Mutating a minibinder against a Raf kinase inhibitor-like protein

The target, a YbhB/YbcL family Raf kinase inhibitor-like protein: MKLMSKNFADKGSIPSEFTCDGKNVSPHLVWENVPEGTKSFALTVTDPDAVGGWNHWLLYDIPKNVKEIEKNRKPAEALEVENDFGKKVYGGPCPPSGTHRYFFTVYALDVEHLEGVNKRNFLDRVEEHTIEKAEIIGLYKRRR

The starting 76-residue binder: QKLSIFERIEKLLEFIYERVADYSPEMQRIYVEHAADALLEIYEKTGDFEKVEEVLIEQFGEDAEEAIEELEEELQ

Structure prediction before any mutation:
Amino acid sequence: MKLMSKNFADKGSIPSEFTCDGKNVSPHLVWENVPEGTKSFALTVTDPDAVGGWNHWLLYDIPKNVKEIEKNRKPAEALEVENDFGKKVYGGPCPPSGTHRYFFTVYALDVEHLEGVNKRNFLDRVEEHTIEKAEIIGLYKRRR
Amino acid sequence: QKLSIFERIEKLLEFIYERVADYSPEMQRIYVEHAADALLEIYEKTGDFEKVEEVLIEQFGEDAEEAIEELEEELQ
């Protein structure tokens, strides 16, 4: 499985449009080479470089026929979990210092729906059902 | 005098507030509360305040090192 974006390259810089320094909208994402047995997808945007880690976007129940997310969109059927901004919508990079790594990860899941998920258990529940995952890493440093 | 673990964490949180002063007030509160929870959890799991300090040094570099040294001088 492979994950890509029209808006930035793997290990490339995230344009400010997708960050707290710009419009703060989600970037375009597309994936391919989906493994057999896939019944749904989850998608996460996470920053391990923040104190305690930071969840920027947590999506699940993405239908198996969906392989692309347009800029500033969410698949209609997909559900969101509260992120570390306290919201159920994408929140872009806003590192307090230095360059942070932002992991955009898509997970092919062996279930059609995740049940009983919340902010605390989401990542563990996704991993339990993951057939295969793919990631790209975006880099961002605020201009100061 | 020796500060309690909670007092040490409070001092580190004051440092963090200063380093995110350009955030909106709402974002400052969210960030500092998240950091506080993370620092307390690290100490609860490890029993080692040096692990808490290491996390801040990774995030803030020399600024954190200086704040930690000042806190250690206050403990003397």
């Amino acid at each position: 499985m492979k994950l890509m974006s029209k808006n930035f390259a793997d290990k490339g810089s995230i344009p400010s449009e997708f960050t707290c320094d710009g419009k703060n909208v989600s970037p375009h994402l597309v994936w391919e080479n989906v493994p057999e047995g896939t019944k749904s997808f989850a998608l996460t945007v996470t920053d391990p470089d923040a104190v305690g880690g930071w969840n920027h976007w947590l999506l699940y129940d993405i239908p198996k026929n969906v392989k692309e997310i347009e800029k500033n969109r969410k698949p209609a059927e997909a559900l969101e979990v509260e992120n570390d901004f306290g919201k159920k919508v994408y929140g872009g990079p806003c590192p307090p210092s230095g360059t942070h790594r932002y992991f955009f990860t898509v997970y092919a899941l062996d279930v059609e729906h995740l049940e009983g998920v919340n902010k605390r258990n989401f990542l563990d529940r996704v991993e339990e059902h993951t057939i295969e995952k793919a990631e790209i890493i975006g880099l961002y440093k605020r201009r100061r | 005098q020796k500060l309690s673990i909670f007092e040490r964490i409070e001092k580190l949180l004051e440092f963090i507030y200063e380093r995110v002063a350009d955030y909106s007030p709402e974002m400052q509160r969210i960030y500092v509360e998240h950091a506080a929870d993370a620092l307390l959890e690290i100490y609860e799991k490890t029993g080692d305040f040096e692990k808490v300090e290491e996390v801040l040094i990774e995030q803030f570099g020399e600024d954190a090192e200086e704040a930690i040294e000042e806190l250690e001088e206050e403990l003397q």

The site is mostly loops. It spans target Pro48 to Gly53, Asp84 and Phe85, Cys94 to Ser97, and Arg142 and Arg144, with target Trp54 on a strand. The binder meets it through helices 2 and 3 and the loop before helix 2. Every structure and binding verdict here comes from computation, not measurement.

Each mutant is compared with the parent sequence, the best design so far. Residues belong to the binder unless marked as the target's.

1. What does Y17M/V55Y/Q59R do to the starting design? Prediction: it binds better and becomes the parent sequence. On helix 3, Tyr55 keeps valine's packing against target Val51 and adds a hydrogen bond to the target Gly52 backbone. Arg59 trades glutamine's bonds with target Val51, Ser97 and His100 for backbone bonds to target Pro48 and Ala50, and lies against target Asp49. Position 17 makes no steady contact either way. Longer side chains may suit this loop's exposed backbone, though this mutant cannot apportion the credit.

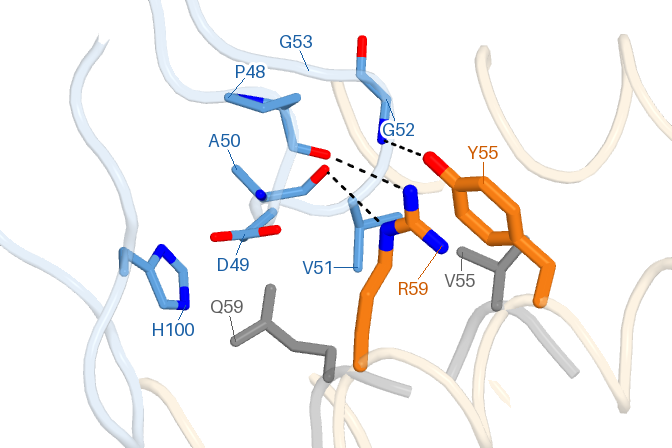
Q59R and V55Y beside target Pro48 to Gly53 and His100, with old side chains gray, new ones orange and target residues blue. The close-ups each come from a single predicted structure, whose polar contacts are dashed; the description keeps to bonds found in a majority of the models.

2. How does D22E/Y23M/I30A fare? Prediction: binding is far worse, and the parent sequence stays. In the binder's loop, Glu22 loses aspartate's salt bridges to target Arg142 and Arg144, while Met23 still packs on target Pro96 but lacks tyrosine's bond to the target Cys94 backbone. On helix 2, Ala30 only grazes target Trp54, where isoleucine rested. Any of these losses could contribute.

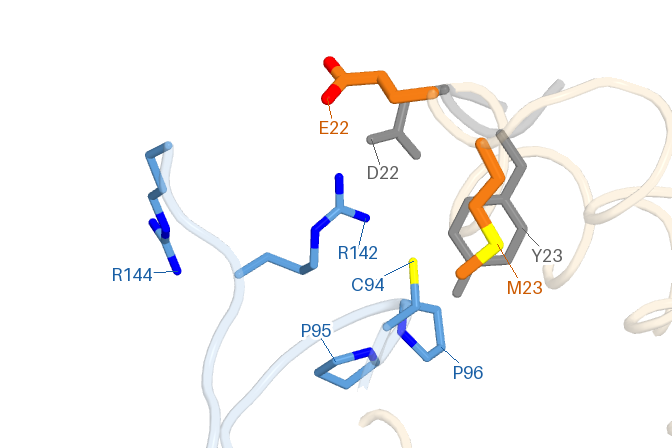
Y23M and D22E near target Cys94, Pro96, Arg142 and Arg144.

3. What follows from A38V/L56F/R59F? Prediction: a large drop in binding. Val38 on helix 2 touches target Gly52 in place of target Val51, and Phe56 loses leucine's faint contact. Phe59 lies along target Asp49 to Val51, but its ring cannot donate the hydrogen bonds that arginine supplied. Lost bonding and added bulk are both plausible causes.

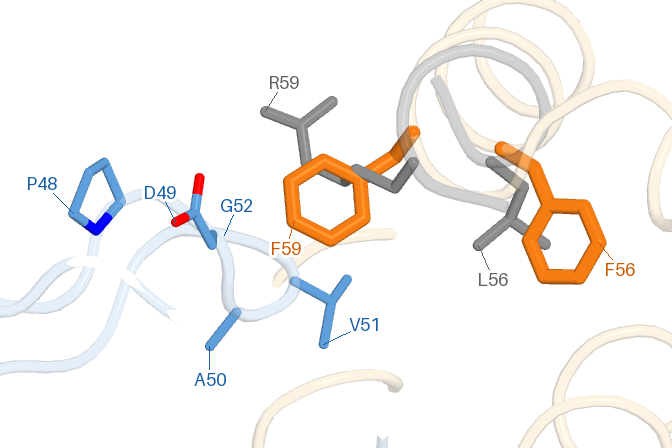
R59F and L56F near target Pro48 to Gly52, with the old binder laid onto the new pose.

4. And R19Y, on helix 1? Prediction: binding is about the same, so the parent sequence is retained. Arginine scarcely reached target Pro96, whereas tyrosine packs against target Pro96 and Ser97 and gains a backbone-mediated bond with target Arg144. Meanwhile Tyr23 slips off target Pro96. Extra contacts need not bring extra benefit.

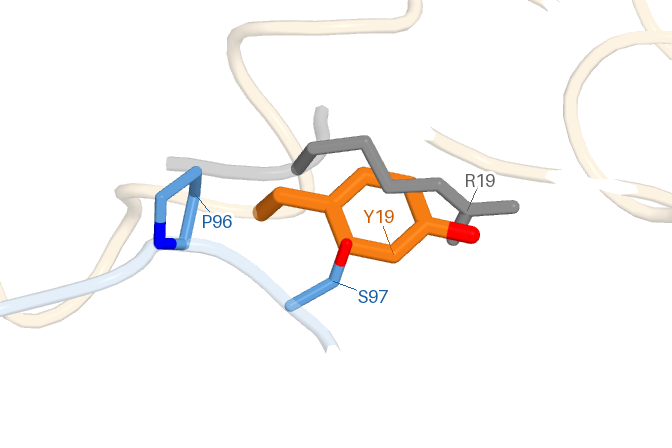
R19Y beside target Pro96 and Ser97.

5. What happens with H34I, on helix 2? Prediction: the mutant binds far worse. Isoleucine preserves the packing against target Gly52, Trp54 and Asp84, but has no ring nitrogens to continue histidine's hydrogen bonds to the backbone of target Val51 and Gly53. This single mutation suggests that filling the space is insufficient when the target's backbone needs a polar partner.

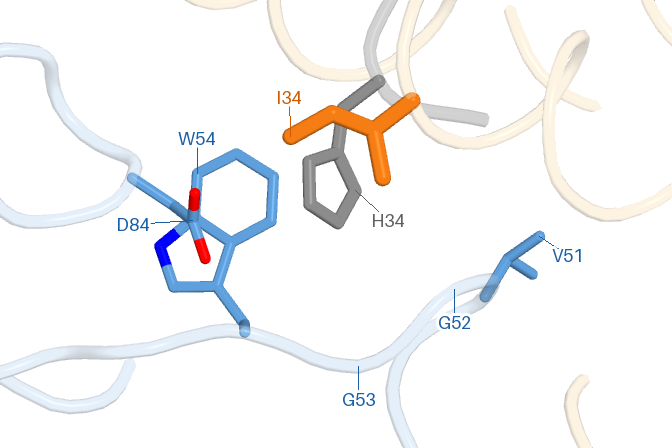
H34I among target Val51 to Trp54 and Asp84.

6. Where does Y23L leave the binder? Prediction: far worse off in binding. Tyrosine bonded to the target Cys94 backbone and rested on target Pro96; leucine only brushes target Cys94 and Arg142. Met27 also loses target Trp54. Tyrosine's reach, flat ring and hydroxyl probably all help, and Met23 in mutant 2 lacked the same bond.

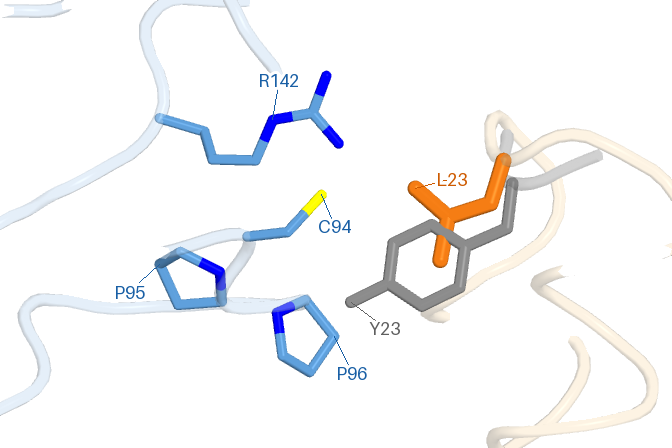
Y23L near target Cys94 to Pro96 and Arg142.

7. What about D22E/M27L/Y31A? Prediction: it binds worse. This time Glu22 pairs with target Arg144, though not target Arg142. On helix 2, Leu27 keeps target Phe85 but loses target Trp54, and Ala31 keeps target Trp54 but loses target Pro96. Methionine and tyrosine each spanned neighboring target rings, which their replacements seem too short to do, but no mutation is isolated here.

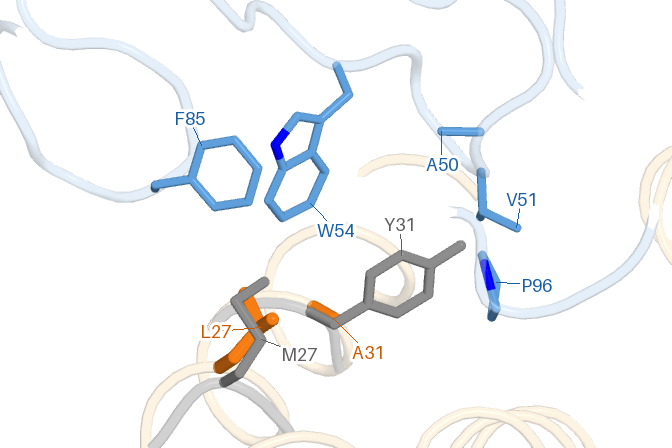
M27L and Y31A near target Trp54, Phe85 and Pro96.

8. What is the effect of A35E, on helix 2? Prediction: binding becomes far worse, and no reliable bound arrangement emerges. Alanine's methyl group sat against target Val51. With the pose uncertain, new contacts cannot be read, but a larger, charged side chain would plausibly fit poorly in this close, nonpolar spot.

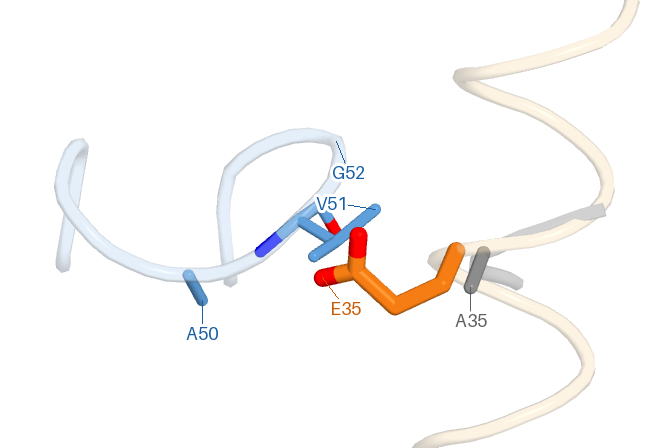
A35E near target Ala50 to Gly52, with the mutant laid onto the earlier design's pose.

9. How does K2N/I68V compare? Prediction: this mutant binds better, and both mutations enter the parent sequence. Neither position 2, near the N-terminus, nor position 68, on helix 4, touches the target steadily before or after. Phe60 picks up target Ser97 while Tyr23 loses target Pro96. These shifts do not explain the gain.

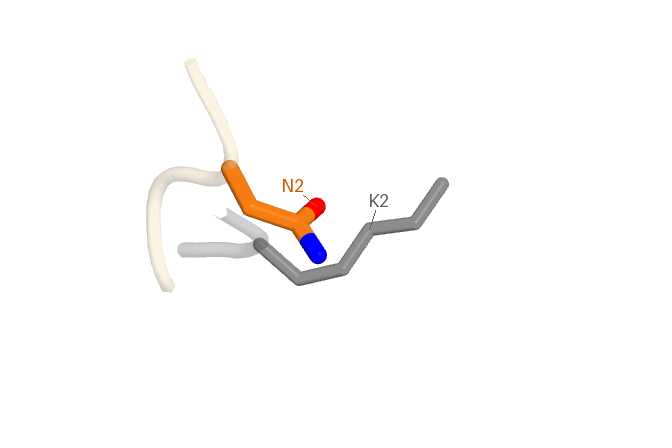
K2N, with no target residue close enough to be drawn.

10. What does A21S do, in the loop after helix 1? Prediction: binding is essentially unchanged, and alanine stays. Neither side chain has a lasting target contact, so the added hydroxyl seems to find no partner there. Tyr23 regains target Pro96 without evident benefit.

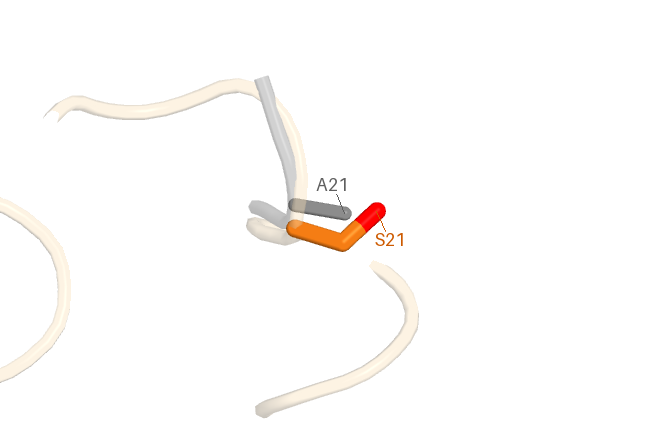
A21S, with no target residue within drawing range.

11. And D22T/A38L? Prediction: far worse binding, with no trustworthy pose for the complex. Threonine removes the negative charge that paired with target Arg142 and Arg144, while leucine adds bulk where alanine met target Val51. Either lost charge pairing or crowding could be responsible.

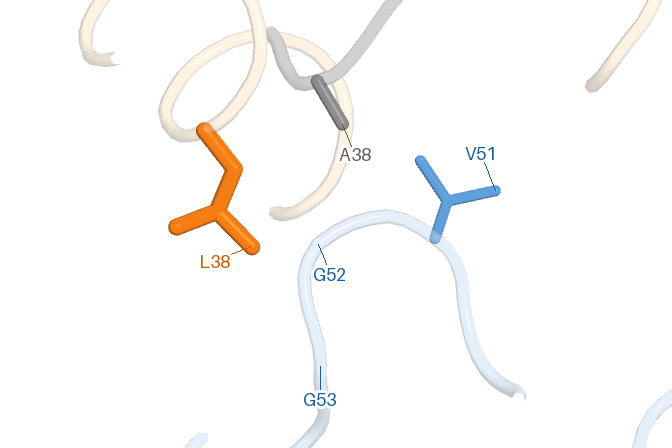
A38L beside target Val51 to Gly53.

12. What comes of R19S/Y55M? Prediction: the binder holds on far worse. Position 19 only skims the target, as arginine or serine. Met55 still packs against target Val51 but lacks the hydroxyl for tyrosine's bond to the target Gly52 backbone. That bond is the likelier cause, although the serine may contribute.

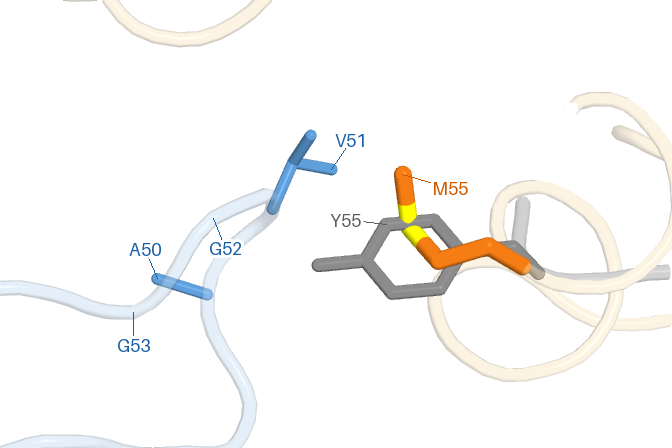
Y55M beside target Ala50 to Gly53.

13. How does R19M perform? Prediction: it binds better and is carried forward as the parent sequence. Methionine grazes target Pro96 and Ser97 much as arginine did, but no longer approaches target Arg144, and Tyr23 returns to target Pro96. Relief of charge repulsion is tempting as a reason, yet uncharged Tyr19 brought no gain and Ser19 was part of a much poorer mutant. The contacts leave the cause open.

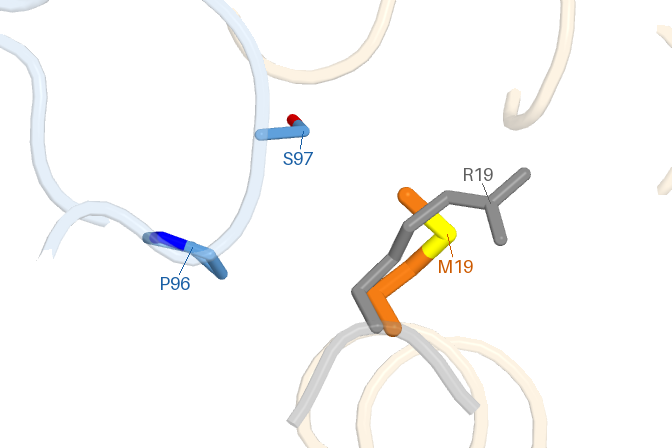
R19M near target Pro96 and Ser97.

14. What results from V20L/Y31L? Prediction: binding is worse by a wide margin. On helix 1, Leu20 packs against target Pro96, which valine hardly reached. Leu31 keeps target Trp54 but, like Ala31 earlier, loses target Pro96. Phe60 also leaves that proline, Asp22 loses target Arg142, and His34 loses its bond to target Val51. Together the mutations appear to unsettle much of the interface.

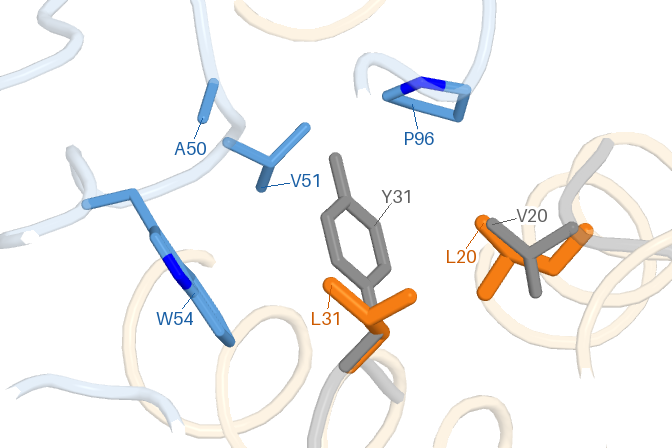
Y31L and V20L near target Trp54 and Pro96.

15. What if R59Q restores the starting residue on helix 3? Prediction: the mutant binds worse. Glutamine bonds to and packs against target Val51, giving up arginine's bond to the target Pro48 backbone and its contact with target Asp49. This isolates one mutation from mutant 1 and supports arginine, perhaps for its reach and its positive charge near an aspartate.

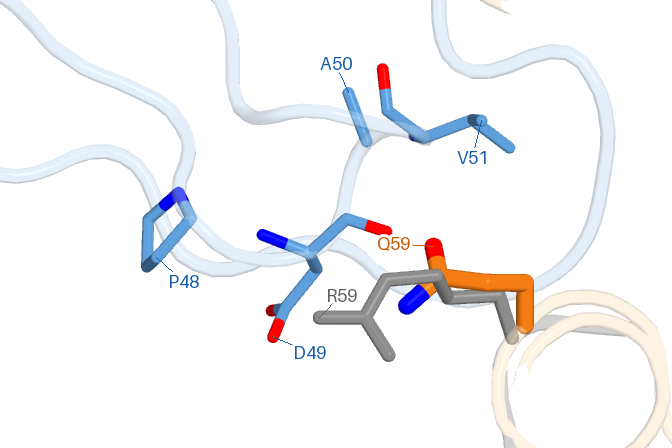
R59Q beside target Pro48 to Val51.

16. What does V20M bring, on helix 1? Prediction: worse binding, so valine remains. Both side chains only brush target Pro96. Tyr23 gains a bond to the target Pro95 backbone and Leu39 reaches target Val51, so the contacts offer no explanation for the decline.

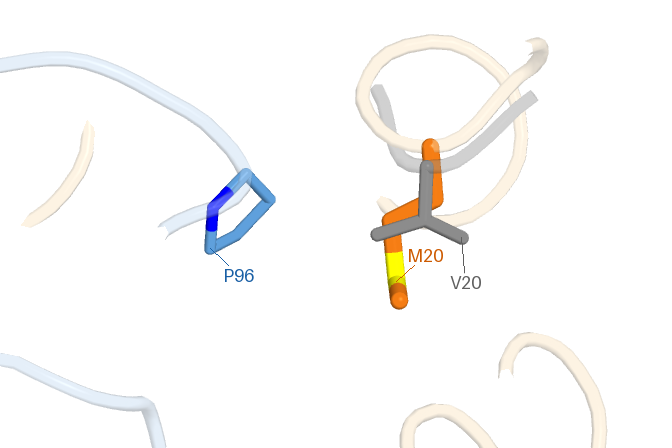
V20M near target Pro96.

The best design is mutant 13, carrying K2N/Y17M/R19M/V55Y/Q59R/I68V. It is predicted to bind far better than the starting design, with a confidently modelled interface.

Its sequence: QNLSIFERIEKLLEFIMEMVADYSPEMQRIYVEHAADALLEIYEKTGDFEKVEEYLIERFGEDAEEAVEELEEELQ

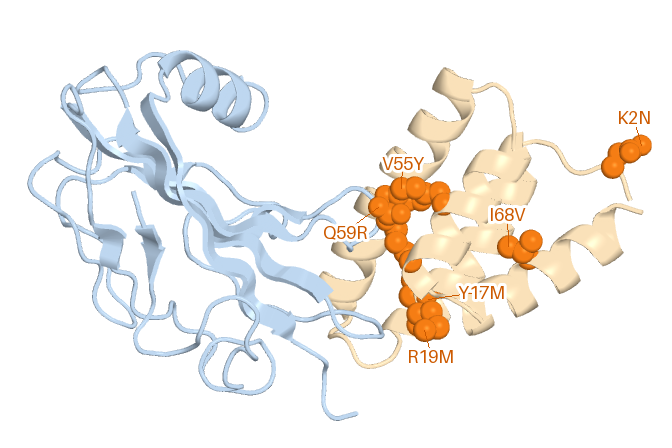
The final complex, with the target pale blue, the binder pale orange and side chains that differ from the start as orange spheres.

What does this target want from a binder? The predictions favor side chains that both pack against its loops and hydrogen-bond to their backbone: Tyr23 for target Cys94, His34 for target Val51 and Gly53, Tyr55 for target Gly52, and Arg59 for target Pro48. The evidence is clearest at positions 23, 34 and 59, each changed alone.

They also favor small residues against target Val51, at Ala35 and probably Ala38. Mutants with several changes point to a short acid, Asp22, for target Arg142 and Arg144, and to substantial hydrophobic side chains at Met27, Ile30 and Tyr31 over target Trp54, Phe85 and Pro96. Phe60, never varied, lies against target Val51 and Pro96. At the edge, Met19 and Val20 are preferred for reasons the contacts do not reveal.

The changes to avoid, by these predictions, are replacing backbone-bonding residues with purely nonpolar ones, putting charge or bulk where the alanines meet target Val51, shortening the side chains over target Trp54, and altering Asp22.